Single edits to a nanobody designed against an HMA domain-containing protein

The target was an HMA domain-containing protein from Eubacteriales.

Target sequence: MSRESAYFIVRNLDGKHDLKELKQELDTLRGVSSVSVNTQNHLVSVDYDSSGVTYDRIEHRLNRLGYEIAADASNIQTQ

Starting nanobody (VHH), numbered sequentially along the chain: QVQLVESGGGVVQAGGSLRLSCAASGSLDNVLYYAWYRQAPGNVRRLVAAIWVATGKINYEDSVRGRFTISRDNAENTVSLQMNSLKPEDTAIYYCNVLRRIRGSPDFESSWGQGTQVTVSS

This is the structural model for those sequences.
């Protein structure tokens, strides 16, 4: 079990999509433990177990939901 | 909590250079990233560059990559944006931004400067 965080700055966070729907969609990925959204910074923060879900799967889900990722960081130590 | 003071904006001809600076003070523990955003007239505020504290990773908006350089001075708690080969499309209000994780919480605290105008004339 390996707890990790992924951070995404997205260009269209509060424009085209229901933020509640975004959180719900990411929560369906096995291994995701929490999702936080900061609309002021267009930040999506995902805490996950990397043995259950990969960074790439989280990123792909955001792309499929129609988000354009402007910046990202992964494998950042949590807590 | 965090205070940000920006400087370095102004009017410059296309092809010119400017260096923006942002002095950060206050509660600077658990900073996730330092960033510059900009807002052009009639547009939303957009990320220009970010530097992620834990890894040192740097991200740039595609339109500025190769022309702009973000840097930090840990000793003085400053973040800078060196802007070269400026174009009229770079005209905007530039904002310094610090995002920090609140200890013991999933929440973040976002702090913004007042902004500094950059105007690039042709």
């Amino acid at each position: 079990m390996s707890r990790e965080s992924a951070y995404f700055i997205v260009r269209n966070l509060d424009g085209k999509h229901d933020l509640k729907e975004l959180k719900q969609e990411l929560d369906t990925l096995r291994g995701v433990s929490s999702v936080s959204v900061n609309t002021q910074n267009h930040l999506v923060s995902v805490d996950y177990d990397s043995s259950g879900v990969t960074y790439d799967r989280i990123e792909h889900r955001l792309n499929r939901l129609g988000y354009e990722i402007a910046a990202d960081a992964s494998n950042i130590q949590t807590q | 909590q965090v205070q940000l003071v920006e400087s370095g904006g102004g009017v410059v001809q296309a092809g010119g250079s400017l260096r923006l600076s942002c002095a950060a003070s206050g509660s600077l523990d658990n900073v996730l990233y330092y960033a510059w955003y900009r807002q052009a007239p009639g547009n939303v505020r957009r990320l220009v560059a970010a530097i992620w504290v834990a890894t040192g990773k740097i991200n740039y908006e595609d339109s500025v990559r190769g022309r702009f350089t973000i840097s930090r001075d840990n000793a003085e708690n400053t973040v800078s944006l060196q802007m070269n080969s400026l174009k009229p499309e770079d005209t905007a209000i530039y904002y310094c931004n610090v995002l920090r994780r609140i200890r013991g919480s999933p929440d973040f605290e976002s702090s913004w400067g007042q902004g500094t105008q950059v105007t690039v004339s042709s």

All structures and binding effects here are model predictions, and experiments might show something different.

The starting design was the first template, the best design so far against which each variant was compared. The first edit was Y33R in CDR1, where the tyrosine packed against target I9 and hydrogen-bonded to target N41. Computed binding fell sharply. The variant could not be placed on the target with confidence, so its contacts were unknown. A flexible, charged arginine was probably a poor substitute for a ring that served both a nonpolar and a polar partner.

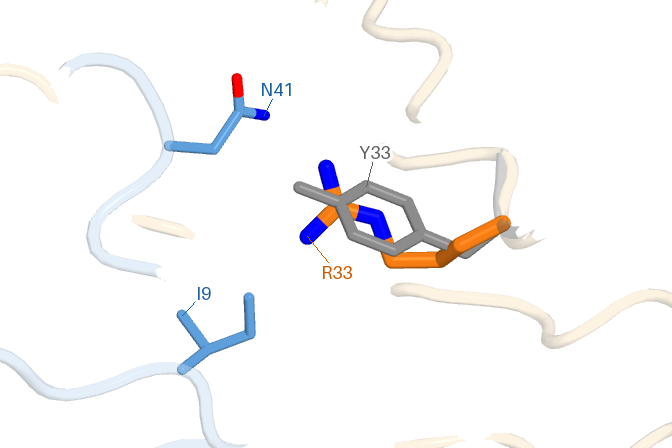
Y33R overlaid on the template's pose near target I9 and N41, with the old side chain in gray, the new one in orange and target residues in blue. Here and below, any dashes link polar atoms that lie close in one sampled model; the description keeps to bonds found in a majority of the models.

L32I changed the neighboring CDR1 residue, a leucine resting against target Y7. The edit was predicted to stabilize the complex, and the variant became the template. I32 still packed on Y7. In the framework, Y37 gained packing on target N41, and R45 and R46 formed hydrogen bonds with target H42 and R11, although a few other contacts were lost. The branched isoleucine may have let the nanobody settle differently while keeping a similarly sized nonpolar group beside Y7.

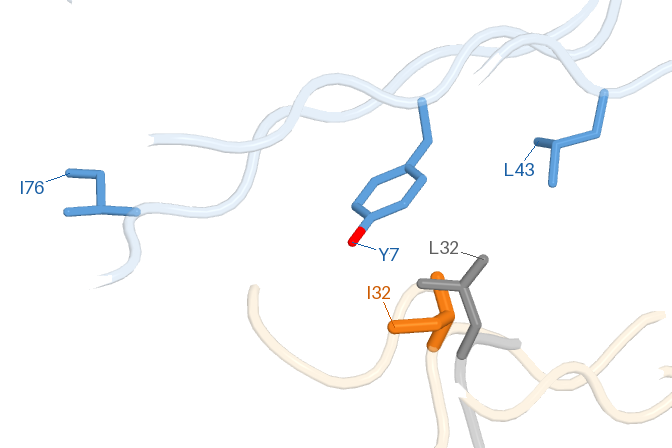
L32I with target Y7, L43 and I76.

In CDR3, L99Q replaced a leucine that packed against target L43. This was predicted to destabilize the complex severely. Q99 lay against target N41 and hydrogen-bonded to its backbone, while the nanobody's Y33 and Y37 lost their hydrogen bonds to that residue. The amide apparently gave up a hydrophobic contact and competed for a site that was already well served.

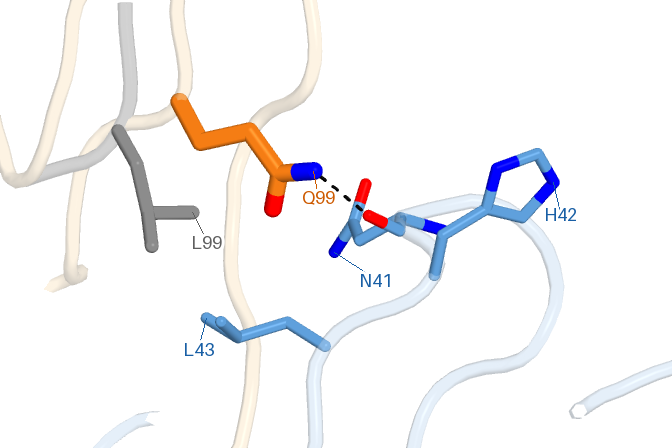
L99Q with target N41, H42 and L43.

N59K altered a CDR2 asparagine that lay against target A71. Computed binding went down. K59 kept that contact and added a salt bridge to target D72, but the nanobody's W52 no longer packed on D72. Since K57 of the nanobody already paired with this aspartate, another positive charge may have offered too little to offset the disturbance.

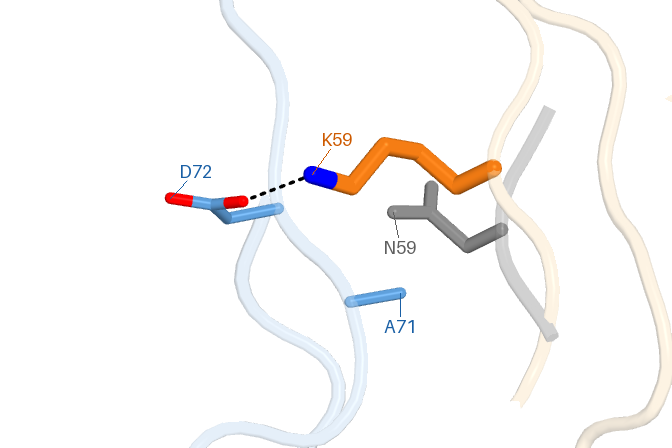
N59K with target A71 and D72.

N97M removed a CDR3 amide that hydrogen-bonded to target N41. A large drop in computed binding followed. Methionine packed on N41 without replacing the bond. The nanobody also lost the Y33 hydrogen bond and Y37 packing at N41, and the R45 backbone bond to target H42. The longer, nonpolar side chain probably disrupted the polar arrangement around this target loop.

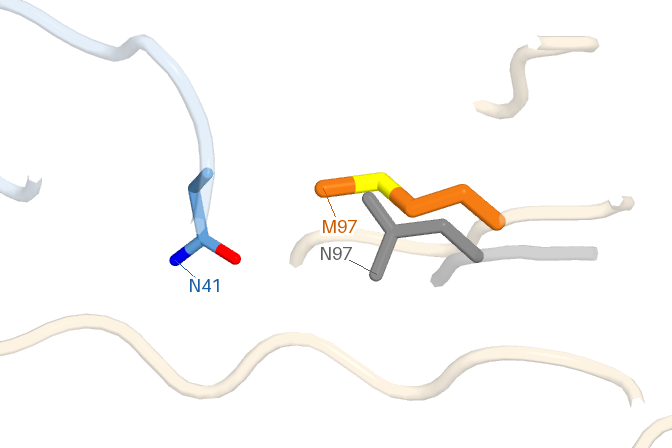
N97M with target N41.

S110, also in CDR3, was another hydrogen-bond partner of target N41, and S110A deleted its hydroxyl. The complex was predicted to be less stable. A110 only grazed N41, and the bond from the nanobody's R46 to the target R11 backbone disappeared. Alanine seemed too small to make up for the lost hydrogen bond through packing.

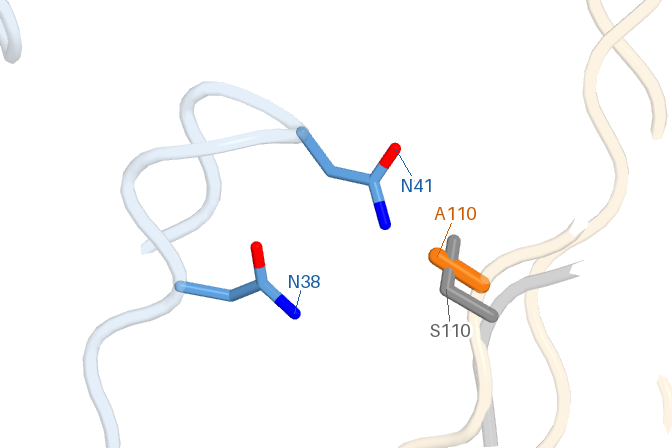
S110A with target N38 and N41.

W52L exchanged the CDR2 tryptophan that spread across target Y7, I9, A71, D72 and A73. The predicted destabilization was large, and no reliable binding arrangement emerged. Leucine is hydrophobic too, but it likely could not span these neighboring strands as the broad, flat indole did.

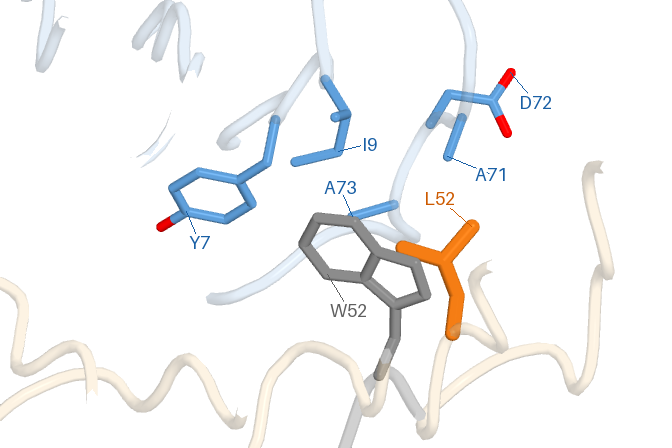
W52L with target Y7, I9, A71, D72 and A73.

P106A replaced a CDR3 proline that only brushed target S34 and S36. Computed binding went up, and the edit was carried forward in the template alongside L32I. A106 made similarly faint contact with target S34 and D47, while the nanobody's F108 gained packing on target S36. The alanine's own contacts did not explain the gain, but removing the proline's backbone constraint may have helped the loop settle.

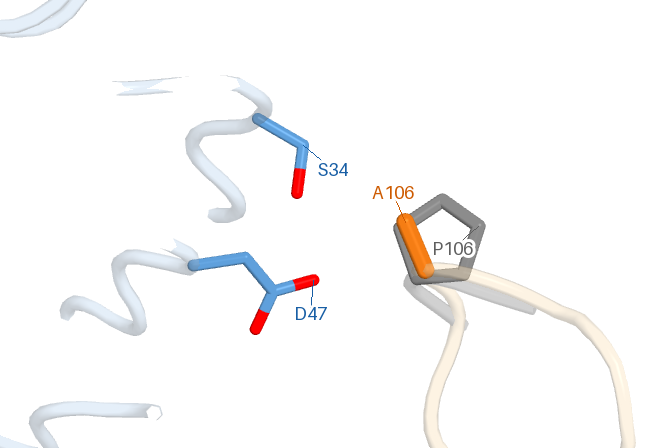
P106A with target S34 and D47.

L99A shortened the CDR3 leucine lying on target L43. Computed binding decreased. A99 scarcely reached target N41 or L43, and although the nanobody's Y33 picked up packing on L43, its F108 lost contact with target Y7 and its S110 lost the bond to N41. Nonpolar character alone was apparently insufficient without the reach of leucine.

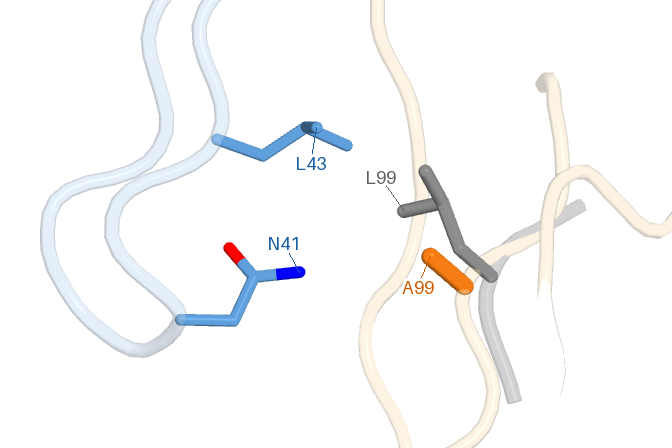
L99A with target N41 and L43.

F108H changed the CDR3 phenylalanine that packed against target Y7, S36 and S45. The edit was predicted to stabilize the complex and joined L32I and P106A in the template. H108 no longer packed on the serines, but it both packed on Y7 and hydrogen-bonded to it. The nanobody's L99 also reached Y7, while its A54 lost contact with target N75. A smaller, polar ring plausibly suited the tyrosine because it could engage the hydroxyl as well as the aromatic surface.

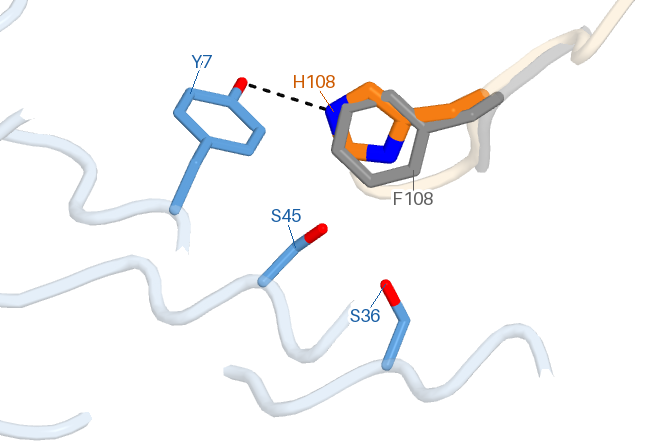
F108H with target Y7, S36 and S45.

N30H was made in CDR1, at an asparagine with no persistent target contact. Computed binding was essentially unchanged, and the edit was not kept. Histidine found no lasting partner either, consistent with a position outside the working interface.

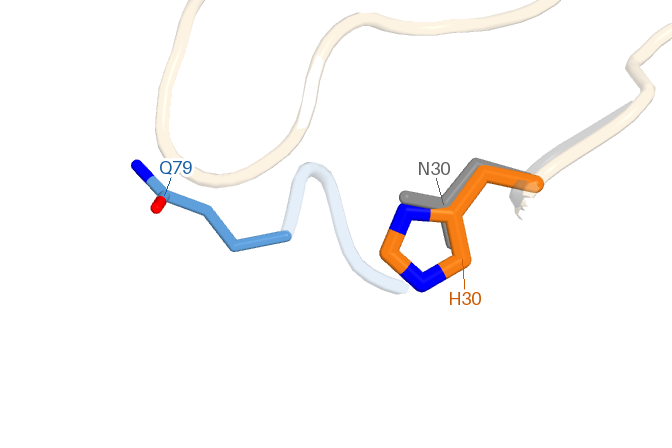
N30H with target Q79.

N59V placed valine at the CDR2 position where asparagine rested on target A71. This was predicted to destabilize the complex. V59 still packed on A71, and the nanobody's N97 regained a hydrogen bond to target N41 that the template lacked. These contacts did not account for the decline, though they suggested that greater hydrophobicity beside A71 was no advantage in itself.

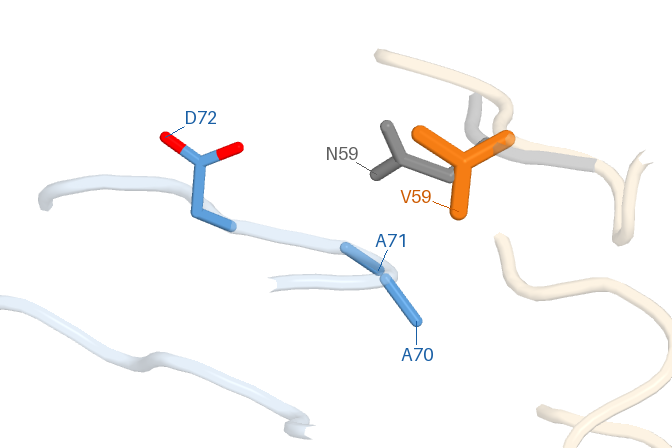
N59V with target A70, A71 and D72.

N59K was then applied to the current template, which now included P106A and F108H and still had N59 against target A71. Computed binding went down, as it had before. Lysine again packed on A71 and formed a salt bridge with target D72, and the nanobody's N97 bonded to target N41. This time W52 kept its packing on D72, so loss of that contact could not be the general explanation. The cost of burying part of a charged, flexible side chain may have outweighed the salt bridge.

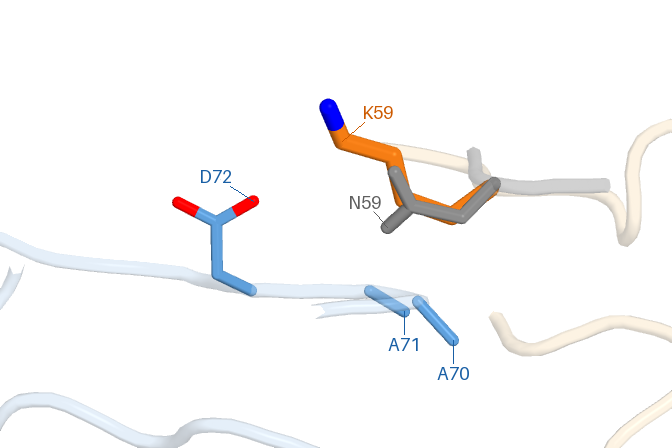
N59K in the later template, with target A70, A71 and D72.

I32W put a tryptophan in CDR1 in place of the isoleucine packed against target Y7. Computed binding fell steeply. W32 hydrogen-bonded to Y7 and packed on target I76 instead, while the nanobody's W52 lost contact with target A71. The bulky ring probably shifted the neighboring CDR2, at a site better suited to a compact aliphatic residue.

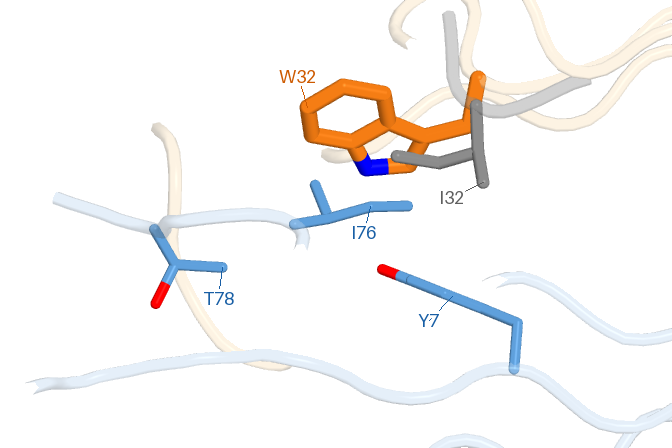
I32W with target Y7, I76 and T78.

S105N changed a CDR3 serine that had no consistent contact with the target. The predicted stability of the complex stayed about the same, and the template was retained. N105 likewise remained free of the target, and a hydrogen bond gained between the nanobody's R101 and target Y7 brought no evident benefit. One small polar residue seemed to serve as well as another here.

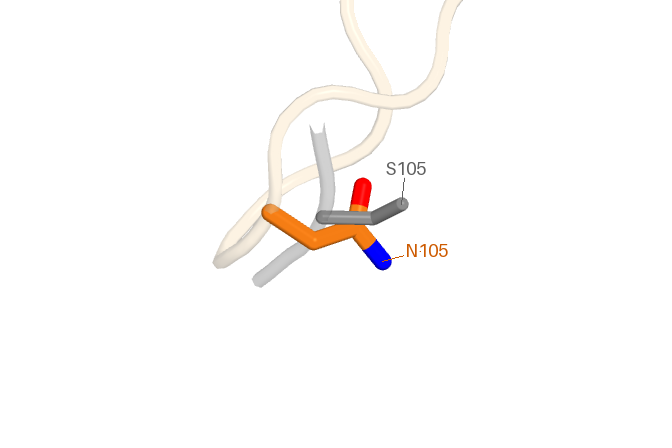
S105N, with no target residue near enough to be drawn.

S110L replaced the CDR3 serine hydrogen-bonded to target N41 with a larger, nonpolar residue. Computed binding hardly moved, and the template again stayed as it was. L110 packed against target Q40 and N41, and framework W112 gained a hydrogen bond to Q40. These contacts apparently compensated for the missing hydroxyl in a way that alanine had not.

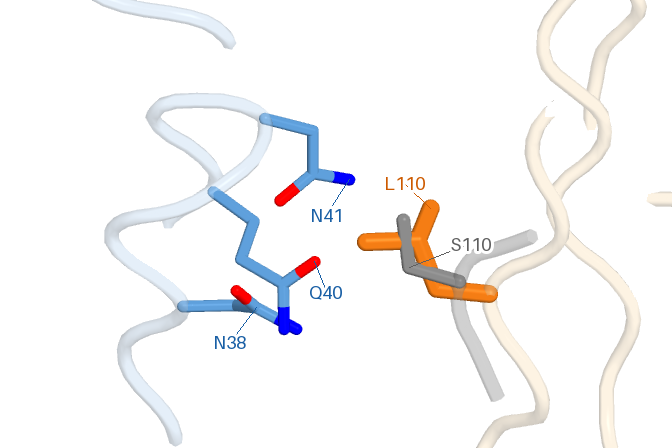
S110L with target N38, Q40 and N41.

L99N edited the CDR3 leucine, which by now packed on both target Y7 and L43. The complex was predicted to be much less stable. N99 made only glancing contact with target N41 and L43. The nanobody's H108 lost its hydrogen bond to Y7 and engaged target L43 and S45, and framework contacts with target N41 and H42 were lost. Together with the glutamine and alanine variants, this suggested a need for nonpolar bulk at position 99, with polar amides tolerated least.

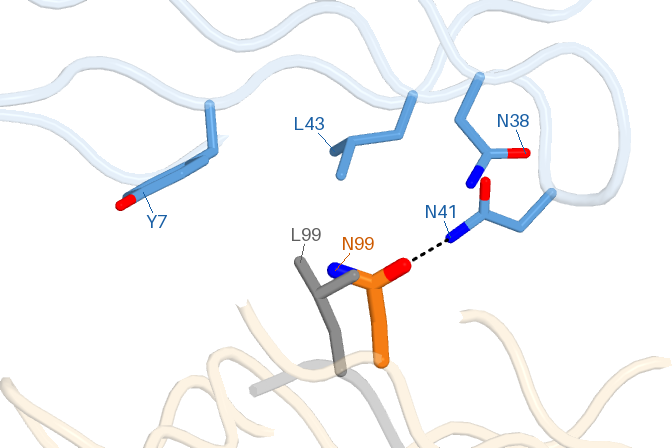
L99N with target Y7, N38, N41 and L43.

The best design overall carried L32I, P106A and F108H. Its computed binding was far above that of the starting design, and its interface was predicted with confidence.

Final nanobody sequence: QVQLVESGGGVVQAGGSLRLSCAASGSLDNVIYYAWYRQAPGNVRRLVAAIWVATGKINYEDSVRGRFTISRDNAENTVSLQMNSLKPEDTAIYYCNVLRRIRGSADHESSWGQGTQVTVSS

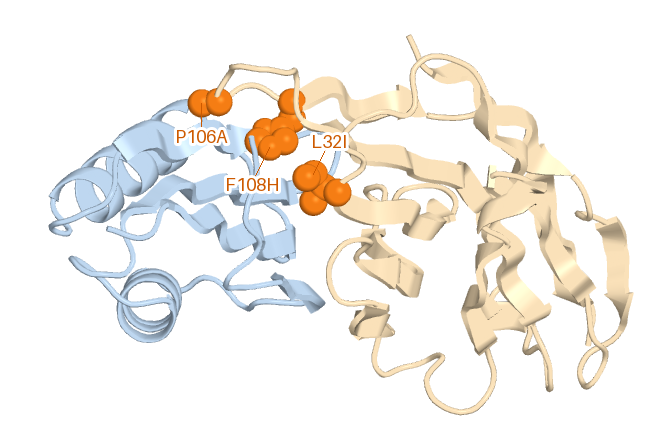
The whole final complex, with the target in pale blue, the nanobody in pale orange and side chains that differ from the start as orange spheres.

The predictions favored a binder that covered the strand surface formed by target Y7, I9, L43 and A71 to A73 with well-fitted side chains. On the nanobody, this meant a broad aromatic at 52, tyrosine at 33, a leucine-sized hydrophobe at 99 and a compact aliphatic at 32, where isoleucine did best. Histidine at 108 was preferred to phenylalanine as a partner for target Y7, and alanine to proline at 106.

The target loop around N41 was best met by mostly polar partners. Nanobody Y33, Y37 and S110 hydrogen-bonded to N41, and position 110 accepted either that bond or leucine's packing. Asparagine was favored over methionine at 97, although its own bond to N41 came and went. Nanobody K57 and R101 formed salt bridges with target D72 and D47, but neither was edited, so their contribution was untested.

The predictions argued against shrinking the side chains at 52 and 99, against alanine at 110, and against tryptophan at 32, arginine at 33 or an amide at 99. Asparagine at 59 was favored over both valine and lysine, despite lysine's extra salt bridge. Positions 30 and 105, which made no lasting target contact, were indifferent to the edits tried.